Improving a minibinder against an NlpC/P60 domain-containing protein

The target is an NlpC/P60 domain-containing protein.

Target sequence: MLNDYLTSVYRDCGRGELVRGRPAHDCWSLVREVRHRLYGLPLLPSFGGIHAMDKESLTAAHDQQRELMQECAPFPGAIAAVYRGRLCLHVAVVVEIEGDLAVLETRPGGPRWMRIPEFERQYTRVRYYRDRDLPIEPGRAPG

Starting binder: NEPPVPMSAQQRFMLFLSIVALRDELREMERSGDADPDEYRSVLATYRAYRRLLARALVAAAQ

The two are predicted to dock like this:
Amino acid sequence: MLNDYLTSVYRDCGRGELVRGRPAHDCWSLVREVRHRLYGLPLLPSFGGIHAMDKESLTAAHDQQRELMQECAPFPGAIAAVYRGRLCLHVAVVVEIEGDLAVLETRPGGPRWMRIPEFERQYTRVRYYRDRDLPIEPGRAPG
Amino acid sequence: NEPPVPMSAQQRFMLFLSIVALRDELREMERSGDADPDEYRSVLATYRAYRRLLARALVAAAQ
Repeated sequence: MLNDYLTSVYRDCGRGELVRGRPAHDCWSLVREVRHRLYGLPLLPSFGGIHAMDKESLTAAHDQQRELMQECAPFPGAIAAVYRGRLCLHVAVVVEIEGDLAVLETRPGGPRWMRIPEFERQYTRVRYYRDRDLPIEPGRAPG
Repeated sequence: NEPPVPMSAQQRFMLFLSIVALRDELREMERSGDADPDEYRSVLATYRAYRRLLARALVAAAQ
């Protein structure tokens, strides 16, 4: 399962469509798929690309008084958000590899992973997020 | 008077996370009670601008 994401290709607006037999993902689509397929977490809101979203979902995403995401310590399935100043420039997903945490990301050079300390040294500002009202690890208890 | 700005799902999600970070910054300034008023106003203005942009992107995408 993880190997499928490591052999994927990067494409702007990629959402898993096949390019020469391999899935194409942008950074959000990789995060969205890995969280859901590996860790059983809900699919991330597309914020309008999904016609099945109801008015409450759009209102909650827009309403500043309802937090959909909560900052947290890294855990398998957490979103790693990379900021420059006040602007989120990149997202990645925390995964477990051989019993230790890593961050899996994709950029135009393709997918890669690195251990949390290396990821945090490479990027100036990293914050981790989870879904506010859901179990952190549906198949695994938080540590 | 601002035209719709098409955004990908990736762009909308990253904008949303930018808004979350701005809100967290504003809340920290409010909690401390002594933030520089000019800095607070600047962050608040950016927060409101990003919210308006996301709202327009959501409307455009929800057709």

Every structure and binding outcome here is a computational prediction, not a measurement.

Problem 1. If A55R is adopted in the starting binder, our first template, is it worth keeping?

Solution. Yes, predicted binding improves. A55, on the binder's second helix, has no steady contact with the target, and the longer arginine only grazes target T59. On the first helix, however, F13 gains packing against target P45, and F16 against target Q65 and R66. The benefit may therefore come indirectly, from how the binder settles. A55R joins the template.

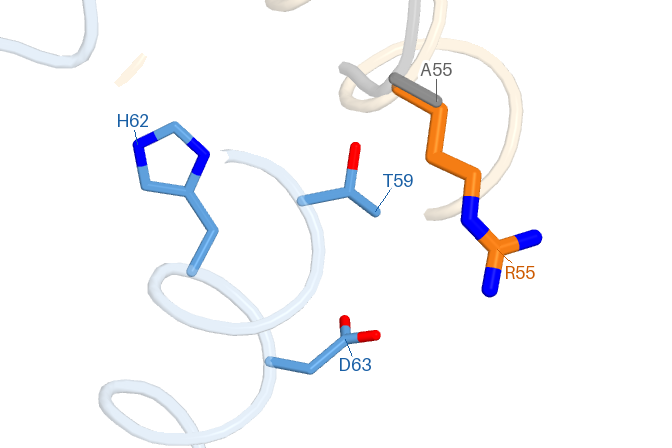
A55R near target T59, H62 and D63, with the old side chain in gray, the new one in orange and target residues in blue. Here and below, any dashes link polar atoms that lie close in one sampled model; the discussion ignores those that don't recur across predictions.

Problem 2. Can we order S18M+L22D without worrying about losing binding?

Solution. No, binding is predicted to drop sharply. On the first helix, S18 rests against target L87 and hydrogen bonds to the backbone of target C88. Methionine touches both but has no hydroxyl to make that bond. L22D trades packing against target R86 for a salt bridge, while binder E25 loses its own bridge to that arginine. Binder M14 and V20 also lose contacts. Either mutation could be responsible, and the template stays.

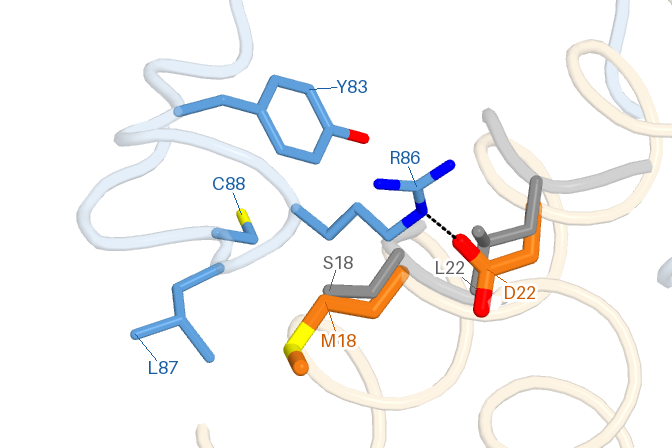
S18M+L22D beside target Y83, R86, L87 and C88.

Problem 3. How does Q10A+D34G affect the binder's recognition of the target?

Solution. Predicted recognition is essentially the same. Q10, on the first helix, lies against target D26, C27 and W28 and hydrogen bonds to the backbone of the last two. Alanine keeps only the packing with W28. Binder position 34, in a loop, has no lasting contact either way. The glutamine's bonds may add little, perhaps because they replace bonds to water. Neither mutation is kept from this round.

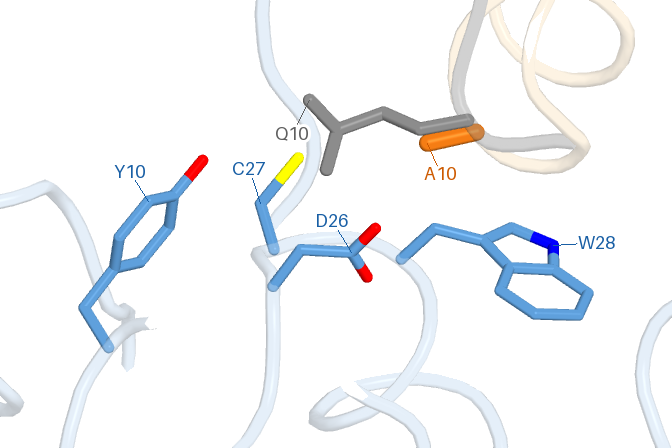
Q10A beside target Y10, D26, C27 and W28.

Problem 4. Is the V5I+Q10A variant a poorer binder than the template?

Solution. No, it is predicted to be a better one. A10 again gives up the hydrogen bonds and touches only target W28. Binder position 5 sits in a loop, where neither valine nor the slightly larger isoleucine holds on to the target. The previous round makes it tempting to credit V5I, but it is not tested alone, and the contacts do not explain the gain. Both mutations enter the template.

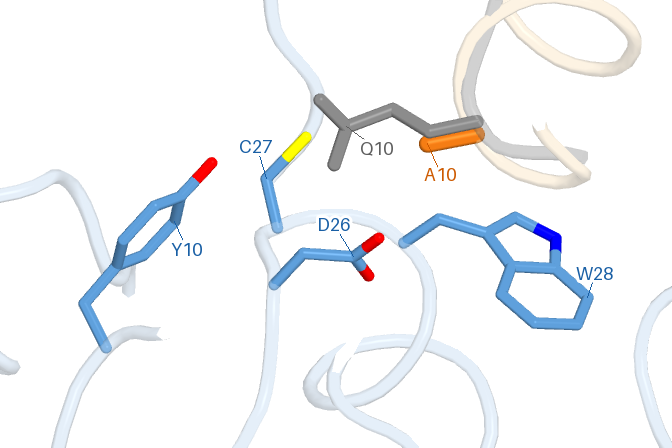
Q10A with target Y10, D26, C27 and W28 around it.

Problem 5. Where does A10Q+M14L land relative to the template?

Solution. On par, by prediction. Glutamine recovers its bonds to the backbone of target C27 and W28. One helical turn along, M14 packs against target C88, L89 and H90, and leucine keeps these while adding target V91. Both side chains are hydrophobic and similar in size, which may let them do the same job. Extra contacts need not make a better design, and the template is unchanged.

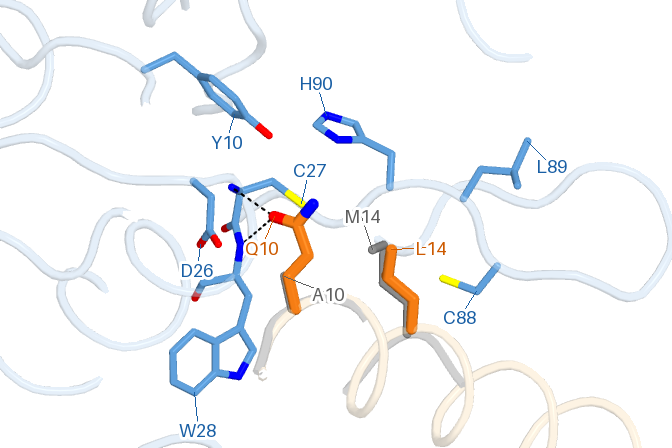
A10Q+M14L among target Y10, D26, C27, W28, C88, L89 and H90.

Problem 6. What is the call on E2L+F16L: keep, cut or indifferent?

Solution. Indifferent, as computed binding is flat. Binder position 2 is in a loop and has no steady partner before or after. F16 spans target F47, H62, Q65, R66 and M69, whereas the smaller leucine lets go of F47 and M69. Other contacts shift in both directions: binder L17 picks up target M69, for example, while binder R12 stops packing against target F47. The gains may offset the losses. Neither mutation is carried forward.

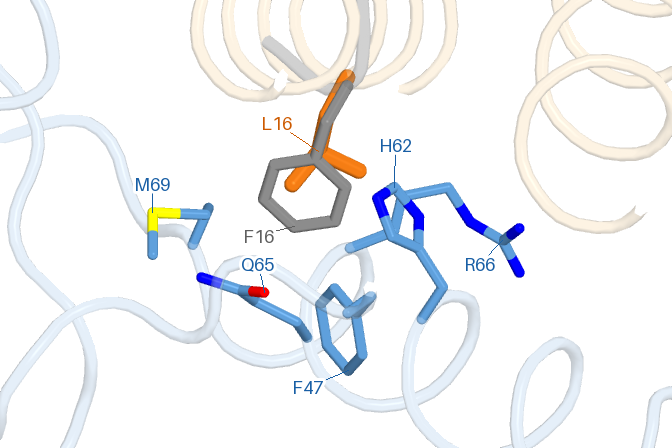
F16L among target F47, H62, Q65, R66 and M69.

Problem 7. Would A10Q+D34G+L54F be worth keeping for binding?

Solution. No, predicted binding declines. Q10 regains its backbone bonds, and position 34 still has no partner. On the second helix, L54 touches target H62, and phenylalanine reaches target F47 as well. Yet binder V20 and R23 both lose their hold on target M69, and binder F13 exchanges target P45 for V91. Those shifts may outweigh the new contacts, though no single mutation can be blamed. The template stands.

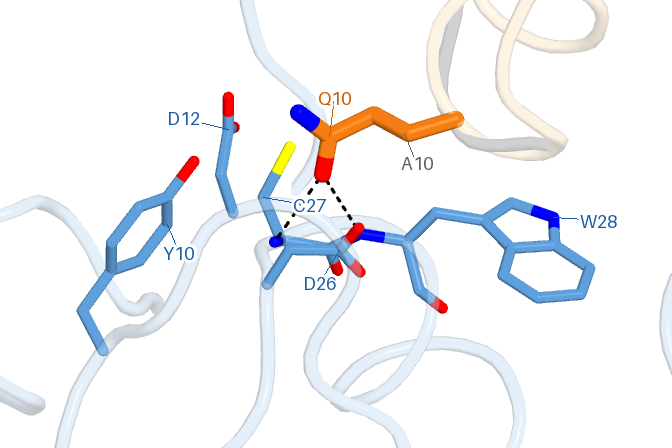
A10Q beside target Y10, D12, D26, C27 and W28.

Problem 8. Can we order Y50F without fear of losing binding?

Solution. Yes, binding is expected to hold steady. Y50, on the second helix, leans against target L87, and phenylalanine does the same. The mutation removes only a hydroxyl, so the ring appears sufficient for this hydrophobic contact. The template retains tyrosine.

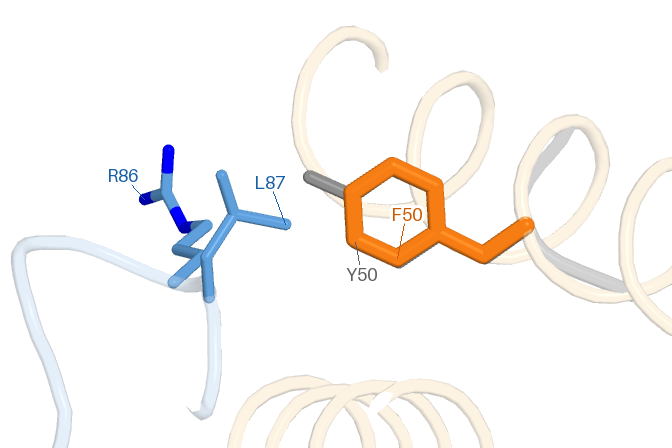
Y50F beside target R86 and L87.

Problem 9. What does S18I do to recognition of the target?

Solution. Predicted recognition suffers badly. Isoleucine packs against target L87 and C88 but cannot make serine's hydrogen bond to the C88 backbone. Binder Y50 also comes away from target L87, and binder R27 ends up near the like charge of target R132. Here position 18 changes alone, so the loss belongs to it. The likely lesson, consistent with round 2, is that a spot so close to the target backbone suits a small hydrogen-bonding side chain. S18 stays.

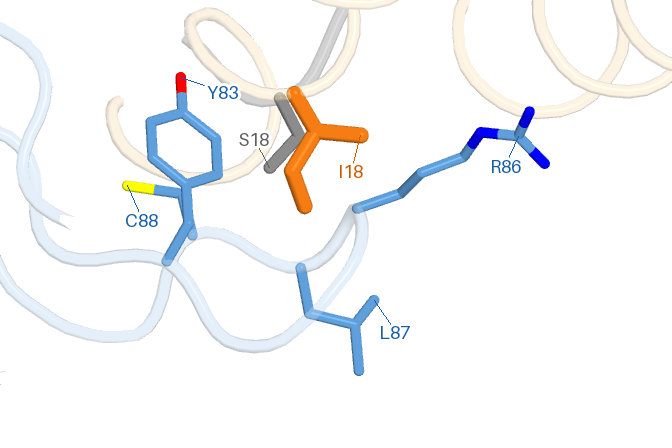
S18I beside target Y83, R86, L87 and C88.

Problem 10. Is S18Y+R23W+V43Q a poorer binder than the template?

Solution. Yes, it is predicted to be far poorer. In the template, S18 bonds to the backbone of target C88, R23 on the same helix bonds to the backbone of target R66 and M69, and V43 on the second helix just brushes target R86. The variant cannot be placed reliably on the target, so its contacts are unknown. Bulky rings at two backbone-bonding positions are a plausible cause, but the three mutations cannot be separated. All are dropped.

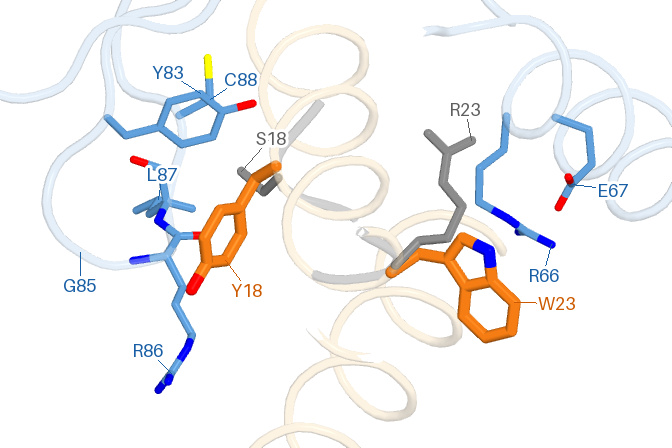
S18Y+R23W, with the variant laid onto the template's pose, near target R66, E67, Y83, G85, R86, L87 and C88.

Problem 11. Where does M14L alone land relative to the template?

Solution. Level with it in predicted binding. Leucine again keeps methionine's contacts with target C88, L89 and H90 and adds V91, while binder L17 loses its packing against target Y129. Together with round 5, this suggests that the patch accepts either hydrophobic side chain. The template keeps M14.

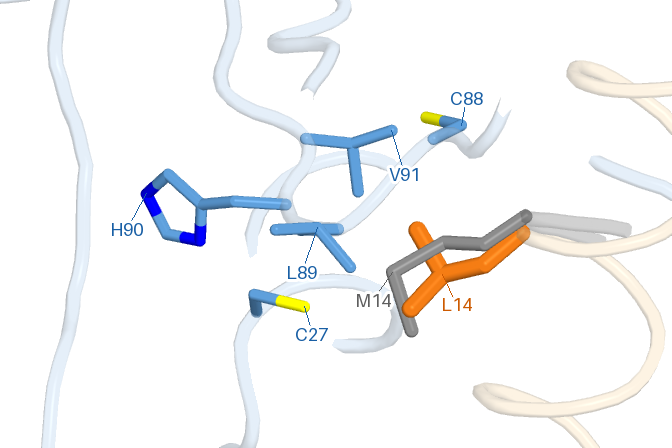
M14L among target C27, C88, L89, H90 and V91.

Problem 12. Keep, cut or indifferent: what is the call on A10Q+A21L+L54F?

Solution. Keep, since predicted binding improves. Q10 restores the bonds to target C27 and W28, and F54 adds target F47 to its contact with H62. On the first helix, A21 touches only target Y83, whereas leucine also reaches R86. Binder E25 gains packing against target R86 and a salt bridge with target R125, and binder F13 gains target V91.

Round 7 shares two of these mutations and fares worse, which suggests that leucine usefully fills space beside the tyrosine ring and the arginine's carbon chain. That round also carries D34G, however, so A21L is not isolated. All three mutations enter the template.

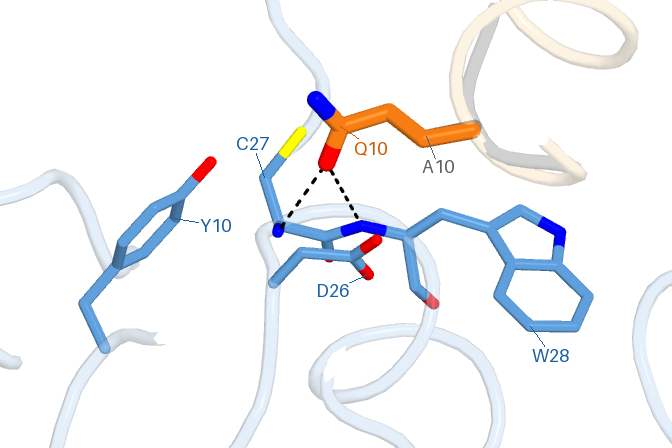
A10Q beside target Y10, D26, C27 and W28.

Problem 13. If we adopt A9G, is it worth keeping?

Solution. No, modelled binding declines. A9, early in the first helix, sits against target W28 and S46. Glycine lacks the methyl group and only skims target R15 and W28. Binder F13 shifts from target P45 to F47, and binder R23 loses its packing with target R66 and its bond to M69. Lost packing and glycine's tendency to loosen helices may both contribute. A9 remains.

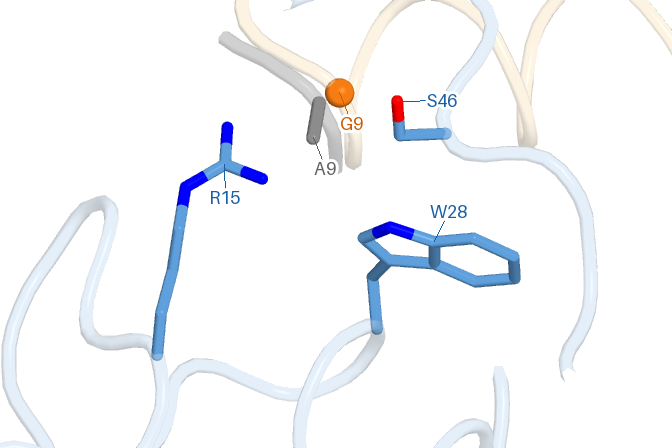
A9G beside target R15, W28 and S46.

Problem 14. Can we order R55H and count on keeping binding?

Solution. Yes, predicted binding holds steady. Binder R55 only grazes target T59, while histidine settles against target K55 and L58. The closer contact brings no clear advantage, but it suggests that the gain in round 1 does not depend on arginine specifically. The template keeps R55.

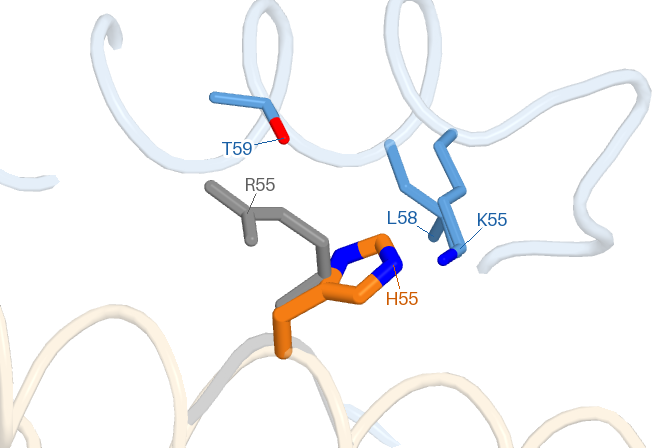
R55H beside target K55, L58 and T59.

Problem 15. How does recognition respond to R12K+L21S+F54L?

Solution. It is predicted to suffer greatly. R12, on the first helix, hydrogen bonds to the backbone of target S46 and F47, but lysine keeps only the packing against F47. S21 still touches target Y83 and gains a hydrogen bond to target R127, yet loses R86. L54 keeps target H62 and gives up F47. Binder E25 also loses the contacts it gained in round 12. The damage may well be shared among the mutations, and none is kept.

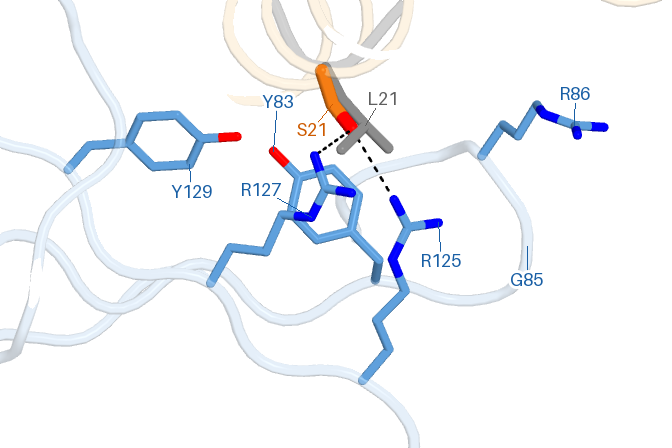
L21S among target Y83, G85, R86, R125, R127 and Y129.

Problem 16. Is the R12T variant a poorer binder than the template?

Solution. Yes, it is predicted to be poorer. Threonine still touches target F47, but arginine's bonds to the backbone of target S46 and F47 disappear, and binder F13 moves from target P45 to F47. Removing a positive charge near target R15 might sound helpful, yet arginine's reach and hydrogen bonds seem to be worth more than that repulsion costs. R12 stays.

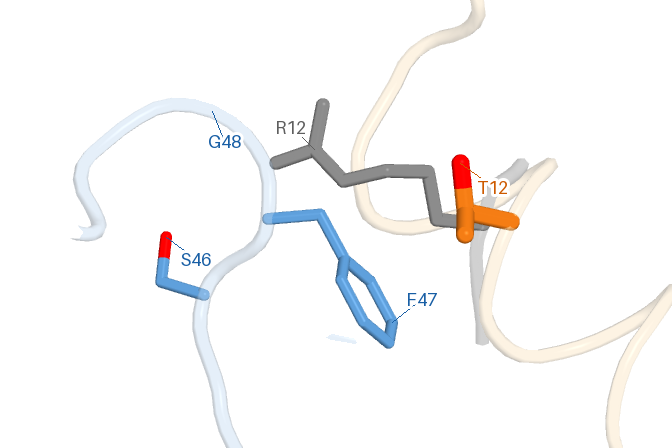
R12T beside target S46, F47 and G48.

The best design is the template from round 12, which has a confidently modelled interface and is predicted to bind far better than the start. It carries V5I+A21L+L54F+A55R, with position 10 back at its original glutamine.

Final binder: NEPPIPMSAQQRFMLFLSIVLLRDELREMERSGDADPDEYRSVLATYRAYRRLFRRALVAAAQ

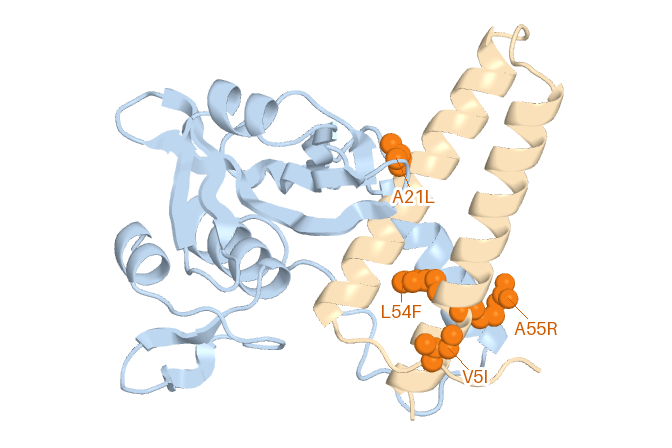
The whole final complex, with the target in pale blue, the binder in pale orange and the side chains that differ from the start as orange spheres.

What, then, does this target want? The predictions favor a first helix that lays hydrophobic F13, M14, F16, L17, V20 and L21 against it, with polar side chains bonding to the target backbone. The best supported of these are the small S18, at target C88, and the long R12, at target S46 and F47. Alanine is preferred to glycine at position 9, beside target W28. L21 and F54 are favored in combination with Q10, and in that design the binder's acidic E25 and E39 pair with target R86, E25 also reaching target R125. Position 55 does better with arginine than alanine, and histidine serves about as well.

The predictions leave room for alanine at binder position 10, leucine at 14 or 16 and phenylalanine at 50, at least in the combinations tried. They argue against shortening R12, against making R12K, L21S and F54L together and, most consistently, against a bulky side chain in place of S18.